Designing a minibinder for an Acinetobacter nucleotidyltransferase domain-containing protein

The binder covers a patch of the target where helical segments rich in aromatic side chains lie beside strands with acidic, polar and nonpolar groups. The target is a nucleotidyltransferase domain-containing protein from Acinetobacter, possibly a single domain of it. All structures and outcomes here are computed by a structural model, so they are plausible but untested.

Target sequence: MLEFNNLYKEFKILKIDCHIYLFGSYLYNKNWADLDVLIIYKDYEDISMIKKVFSQNLLNTPLDLNFMTEEEEIFYNFINQTNAQQIFPKDIY

Starting binder: SAREELAELVDELQEAVDELKEAKENDPEAVDEAVEEIKEALEEIVDFMEENGMNAANVKKAADKFAEDVSDGAPLDHLARFARNEIKILRAQQ

Here is the predicted structure of the unmutated complex.
């Protein structure tokens, strides 16, 4: 099972305002191949730093990072259609 | 199985998206045909799901929206990204 604690710390230190979800086979299959990640960002300029944080903290994990604004996610209904599970921020309610 | 056949249709949709990306960069005259291939691949997925008793409502909305965006002259990058997002949704439901 993957641990995301260092990734959370870096996002807080860097003051990056985003919501991160996992979807796909990682959630349901012990033999998952890729980590499918949905990132809902607010500032386009944050995308390059978010990619850097993921690559530096999840070495040797094949990553599929998918970036959307809130408006785009609403259009696709992506979270509901994929049963995506939020991993950041951790304090959801 | 129907699920394996659906996955093959989704792979065909991915190939059509790759062809649009390639046409945009290397063969502008092929762009309209590549866009049409994406539209047809989405419709084939809808037809397959309906024939097999699967819930096609969301993919049909996506296919209709794609066709509307094509008709409205949406940028090619928008069309490719739209189709890629539908591929991700369909694969996550497998």
């Amino acid at each position: 099972m993957l641990e995301f604690n260092n990734l959370y710390k870096e996002f807080k230190i860097l003051k990056i305002d985003c919501h991160i979800y996992l979807f796909g086979s990682y959630l349901y299959n012990k033999n998952w191949a890729d980590l499918d990640v949905l990132i809902i960002y607010k500032d386009y300029e944050d995308i390059s730093m978010i990619k850097k944080v993921f690559s530096q903290n999840l070495l040797n994990t094949p990553l599929d990072l998918n970036f959307m604004t809130e408006e785009e996610e609403i259009f696709y209904n992506f979270i509901n259609q994929t049963n995506a599970q939020q991993i950041f921020p951790k304090d959801i309610y | 199985s129907a699920r394996e056949e659906l996955a093959e249709l989704v792979d065909e949709l991915q190939e059509a998206v790759d062809e649009l990306k390639e046409a945009k960069e290397n063969d502008p005259e092929a762009v309209d045909e590549a866009v049409e291939e994406i539209k047809e691949a989405l419709e084939e997925i809808v037809d397959f799901m309906e024939e097999n008793g699967m819930n096609a409502a969301n993919v049909k909305k996506a296919a209709d929206k794609f066709a509307e965006d094509v008709s409205d002259g949406a940028p090619l990058d928008h069309l490719a990204r739209f189709a890629r997002n539908e591929i991700k949704i369909l694969r996550a439901q497998q």

The 94-residue binder meets the target with its third and fourth helices. Each trial mutates the parent, the best design so far, and is compared with it.

Q: Binder N58, in helix 3, hydrogen-bonds to target Q81 and rests against it. What does N58→W do?

A: It is predicted to be harmless, with no gain, and the parent stays. Tryptophan still touches Q81, and its broader surface may offset the lost hydrogen bond.

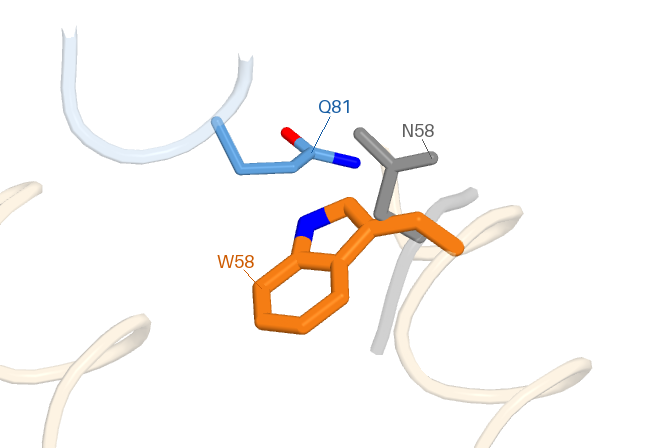
N58→W beside target Q81, with the old side chain gray, the new one orange and the target blue. The close-ups each come from a single predicted structure, whose polar contacts are dashed; the text goes by what most predictions agree on, which may be fewer bonds.

Q: Binder K88, in helix 4, forms a salt bridge with target D64 and lies against F78. How does K88→G fare?

A: It scores below the parent. The model cannot place the binder reliably, perhaps because glycine offers neither the charge nor the packing of lysine.

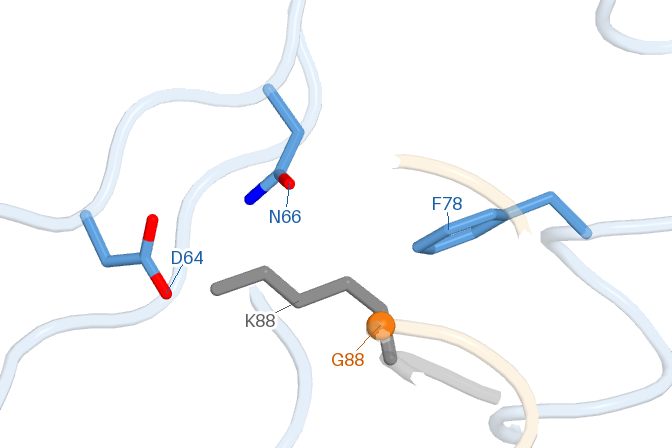
K88→G with target D64, N66 and F78.

Q: Binder N85, in helix 4, touches target M68 and hydrogen-bonds to Y76. What follows from N85→F?

A: A predicted gain makes this the new parent. Phenylalanine gives up the hydrogen bond but contacts target N66, M68 and Y76. A ring probably suits this largely nonpolar spot better than an amide.

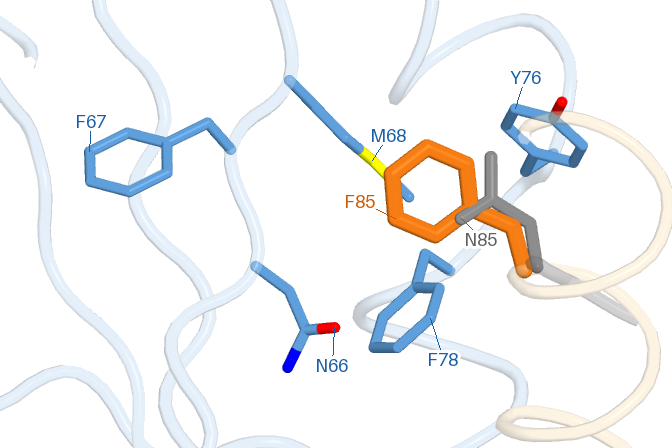
N85→F among target N66, F67, M68, Y76 and F78.

Q: Binder K39, in helix 2, has no lasting contact with the target. Does K39→E matter?

A: It scores about level with the parent and is not kept. Glutamate also stays clear of the target, which may be why the charge reversal matters little.

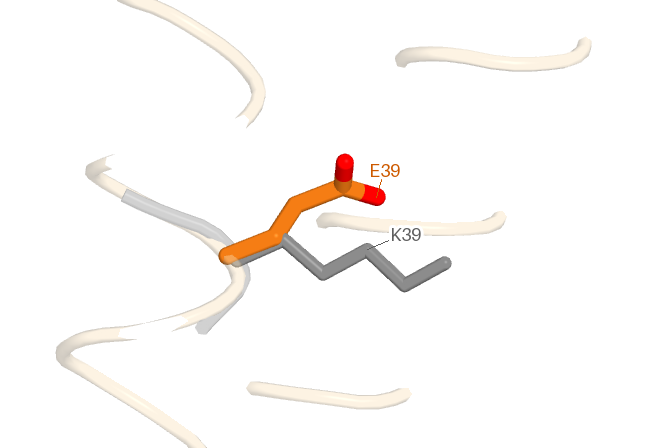
K39→E, with no target residue close enough to draw.

Q: Binder K65, in helix 3, rests on target F75, and binder A92, in helix 4, on target T82. What about K65→F with A92→G?

A: The pair comes out behind in the prediction. F65 still meets F75, G92 only grazes T82, and hydrogen bonds from binder K88 and Q93 disappear. Glycine may loosen the helix end, though either mutation could be responsible.

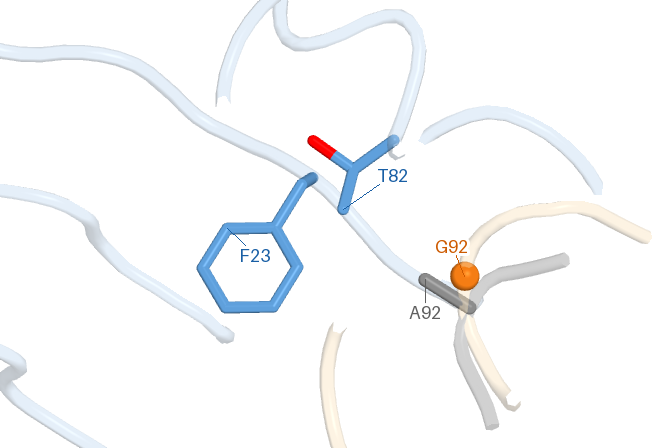
A92→G with target F23 and T82.

Q: Binder R81, in helix 4, pairs with target E72 and hydrogen-bonds to the F67 backbone, while binder K88 engages target D64, N66 and F78. What happens with R81→L and K88→F?

A: The predicted loss is large, and no dependable binding arrangement emerges. Removing both salt bridges probably takes away interactions that orient the helix.

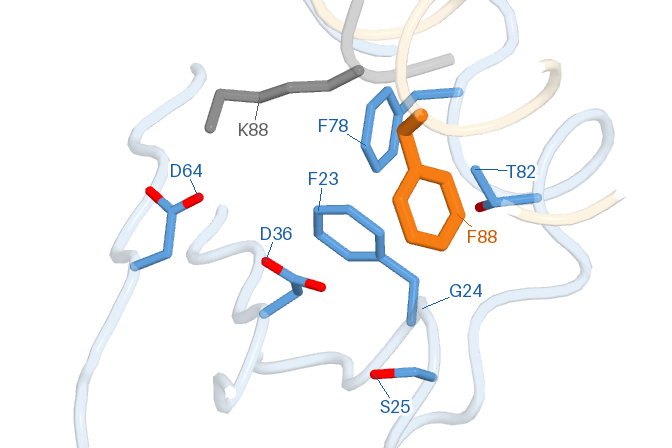
K88→F with nearby target residues, including F23, D64 and F78.

Q: Binder N58 still bonds to target Q81, and binder F82, in helix 4, lies against target F75 and Y76. How does N58→W do alongside F82→Y?

A: The design scores far above the parent and replaces it. W58 touches Q81, while Y82 contacts and hydrogen-bonds to target E72 and Y76, the latter bond involving backbone. The added hydroxyl is a likely contributor, since N58→W was neutral earlier, but F82→Y is not tested alone.

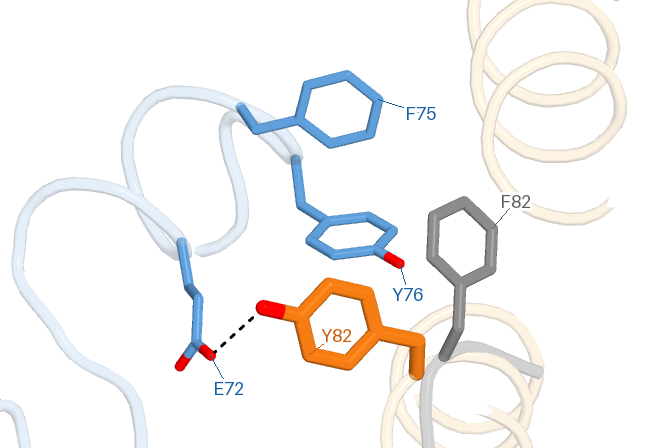
F82→Y with target E72, F75 and Y76.

Q: Neither binder K39 nor A57, in helix 3, steadily touches the target. What comes of K39→E with A57→T?

A: The pair is predicted to be helpful, and both are carried forward. Neither new residue makes steady contact, yet binder W58 now reaches target N77, A62 reaches target Y76 and F85 reaches target E72, while binder K61 loses a hydrogen bond to the target backbone. The helices may settle differently, but the contacts do not show why.

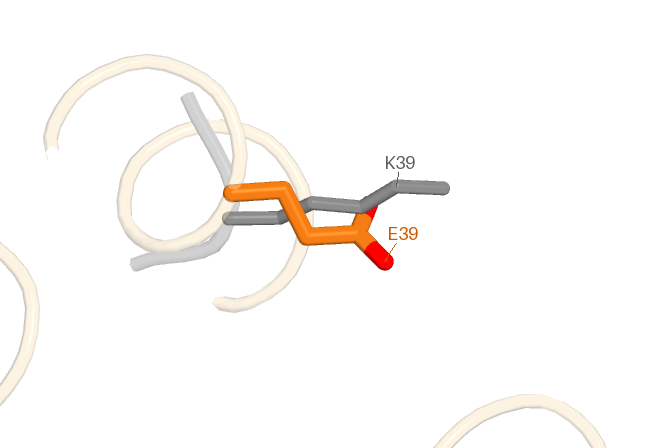
K39→E, with no target residue in drawing range.

Q: Binder Y82 bonds to target E72 and rests on Y76, which binder E86, in helix 4, only brushes. What do Y82→S and E86→K bring?

A: They bring a large predicted loss. S82 hardly reaches Y76, K86 finds no steady partner, and helix 3 loses contacts. Serine is probably too small to replace the ring, although the charge reversal may contribute.

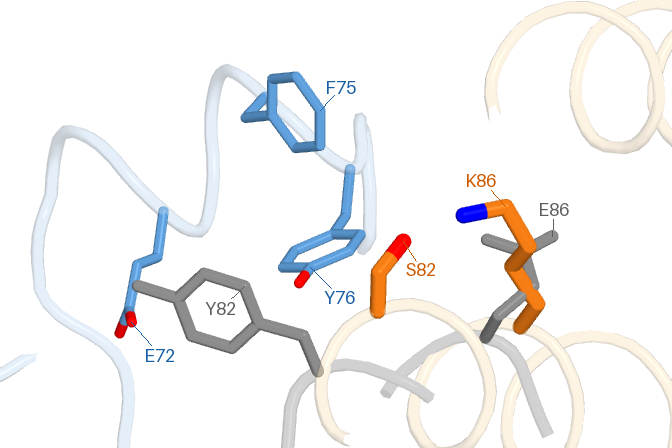
Y82→S and E86→K with target E72, F75 and Y76.

Q: Binder A62, in helix 3, touches target Y76, and binder F85 meets target M68, E72 and Y76. How do A62→Y and F85→Y compare?

A: They score below the parent. Y62 keeps the Y76 contact, while Y85 trades E72 for target N66 and hydrogen-bonds to the F67 backbone. Crowding at 62 or the cost of burying a hydroxyl at 85 may outweigh that bond.

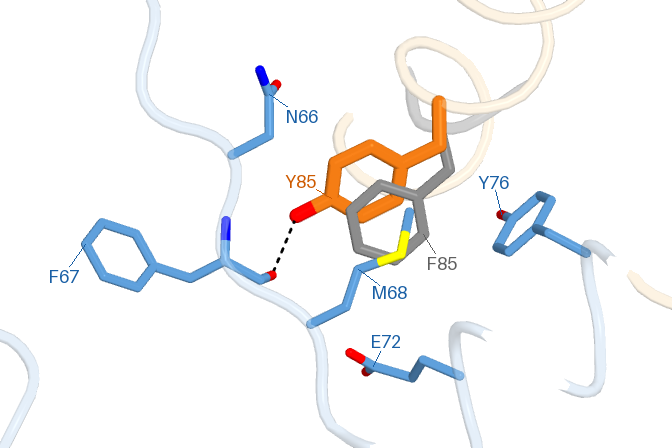
F85→Y with target N66, F67, M68, E72 and Y76.

Q: Binder K65 leans on target F75. What does K65→I change?

A: It comes out far behind in the prediction. Isoleucine still touches F75, but binder K61, A62 and F85 lose packing. A short, branched side chain may fit the ring less well than flexible lysine, whose charge can also favor an aromatic face.

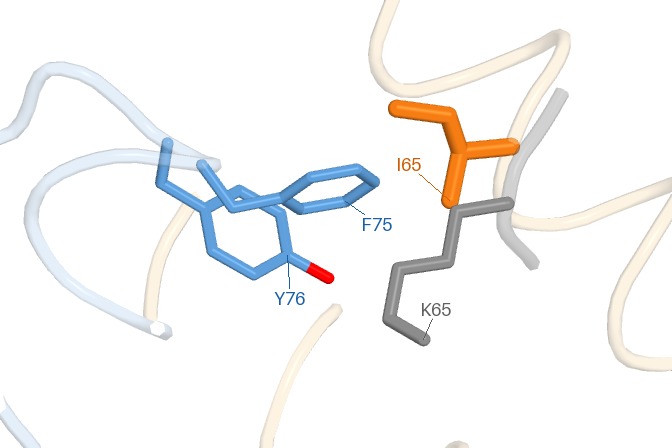
K65→I with target F75 and Y76.

Q: Binder A80, in helix 4, has no regular target partner. What if A80→E accompanies K65→N, at the contact with target F75?

A: Together they are predicted to be very harmful. N65 remains on F75, and binder F85 loses target E72. This fits a preference for lysine at 65, though A80→E may share the blame.

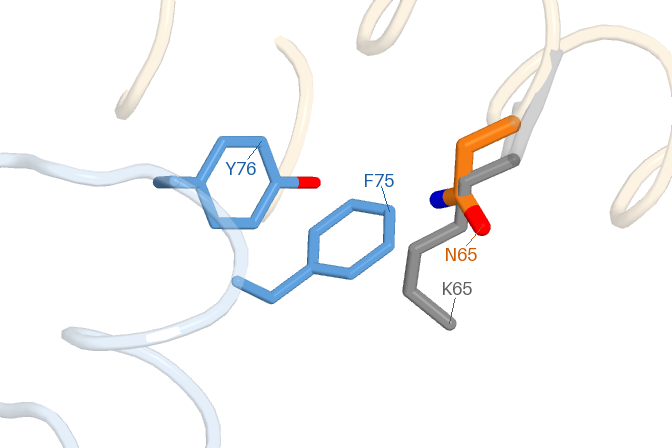
K65→N with target F75 and Y76.

Q: Binder Y82 bonds to target E72, and binder K88 to target D64. Where do Y82→H and K88→D lead?

A: They lead to a predicted loss. H82 hydrogen-bonds to target E72 and Y76, and D88 touches target F23 and F78 but forms no salt bridge. Binder R84 pairs with D64 instead, perhaps partly compensating for an acid placed near an acid.

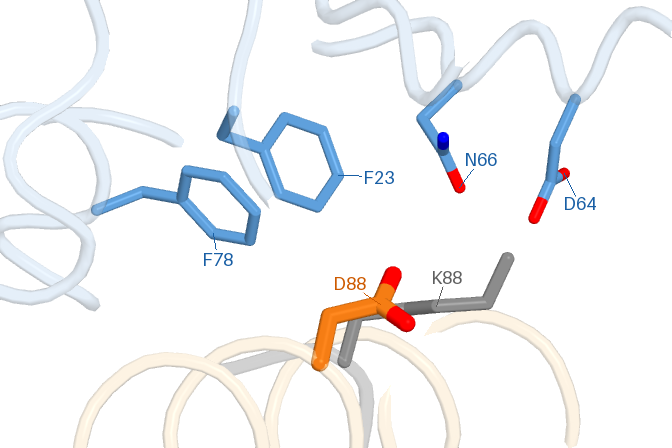
K88→D with target F23, D64, N66 and F78.

Q: Binder F85 sits on target M68, E72 and Y76, and binder A92 on target T82. What is the effect of F85→Y with A92→I?

A: The design scores far below the parent. Y85 again bonds to the target F67 backbone and I92 adds target F23, but binder R81 and Q93 lose their bonds to the target backbone. The hydroxyl may compete with R81, or isoleucine may push the helix end outward.

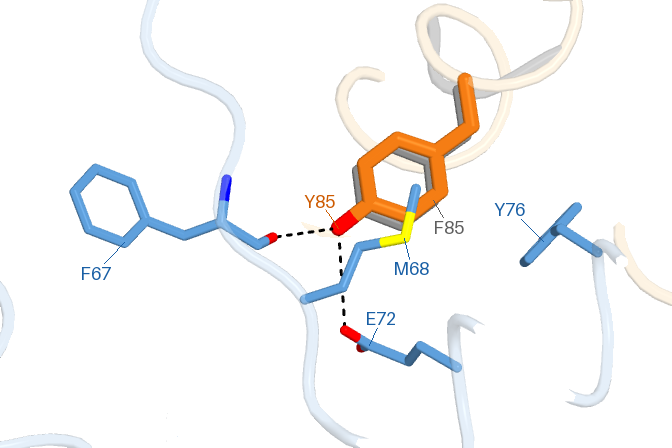
F85→Y with target F67, M68, E72 and Y76.

Q: Binder W58 covers target Y76, N77 and Q81, and binder Q93, in helix 4, hydrogen-bonds to Q81. What about W58→R with Q93→L?

A: A large predicted loss follows. R58 bonds to Q81 but leaves Y76 and N77, and L93 scarcely reaches Q81. Both the lost ring packing and the inability of leucine's side chain to hydrogen-bond may matter.

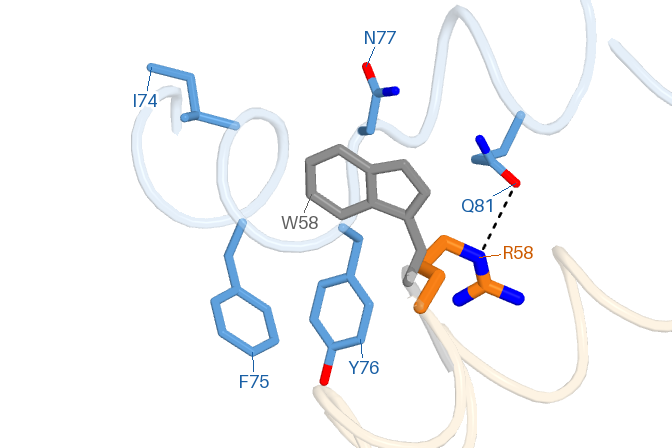
W58→R with target I74, F75, Y76, N77 and Q81.

Q: Binder I89, in helix 4, nestles against target F78, Q81 and T82. How does I89→N fare?

A: It is predicted to be very harmful. Asparagine gains a hydrogen bond to the target Y76 backbone but loses T82, and binder Q93 no longer bonds to Q81. This site seems to need nonpolar bulk.

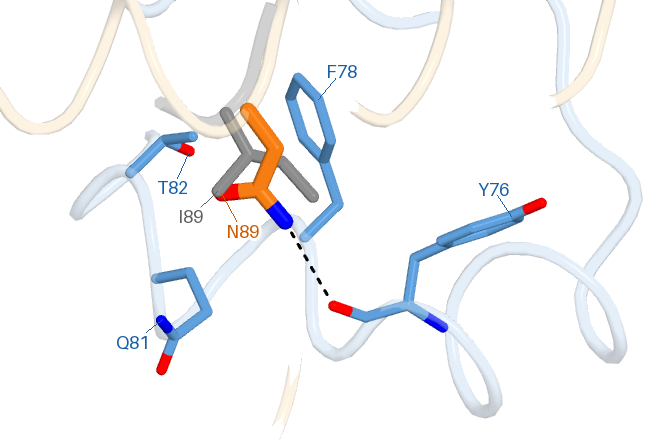
I89→N with target Y76, F78, Q81 and T82.

Q: Binder Y82 and K88 make polar links to target E72 and D64, respectively. What results from Y82→F with K88→I?

A: The pair comes out far behind in the prediction. F82 lies on target F75 and Y76, and I88 on target F23 and F78. Losing both links to the acids is the likely cause, even though binder R84 picks up D64.

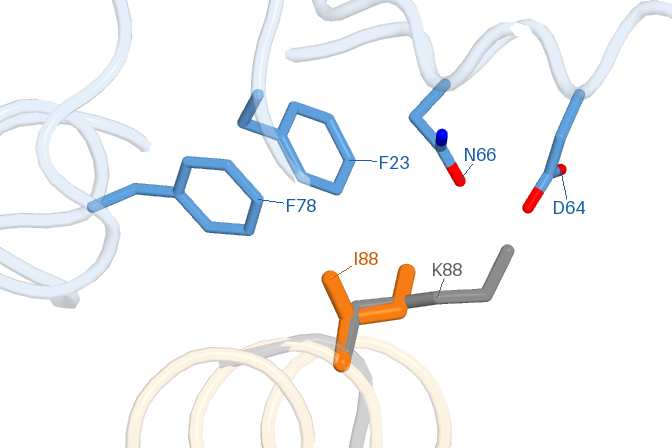
K88→I with target F23, D64, N66 and F78.

The best design carries K39→E, A57→T, N58→W, F82→Y and N85→F. It scores far above the start, and its interface is confidently predicted.

Final binder: SAREELAELVDELQEAVDELKEAKENDPEAVDEAVEEIEEALEEIVDFMEENGMNATWVKKAADKFAEDVSDGAPLDHLARYARFEIKILRAQQ

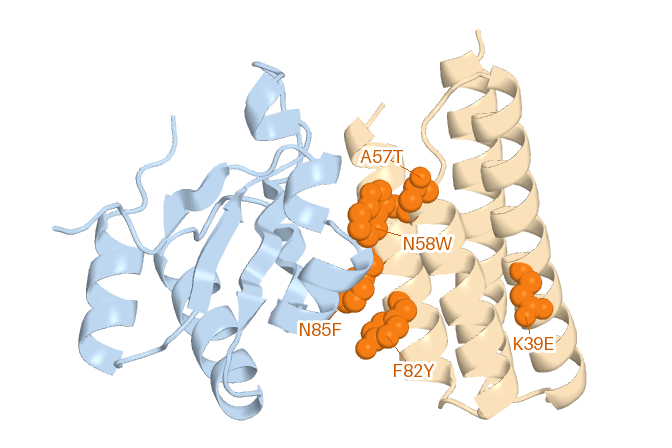
The final complex, with the target pale blue, the binder pale orange and the side chains that differ from the start as orange spheres.

The predictions favor a nonpolar center on binder helix 4, with phenylalanine at 85 against target M68 and Y76 and isoleucine at 89 against target F78. Around it they favor polar anchors: binder R81 and Y82 for target E72, binder K88 for target D64, and binder Q93 for target Q81. On helix 3, lysine at 65 suits target F75, and tryptophan at 58 fits over target Y76, N77 and Q81.

They disfavor removing the lysine at binder position 65 or 88 and making 89 polar. Paired mutations suggest, less firmly, keeping alanine at 62 and 92 and avoiding a small residue at 82 or a hydroxyl at 85. On this surface, an added hydrogen bond does not ensure a predicted gain when existing contacts are disturbed.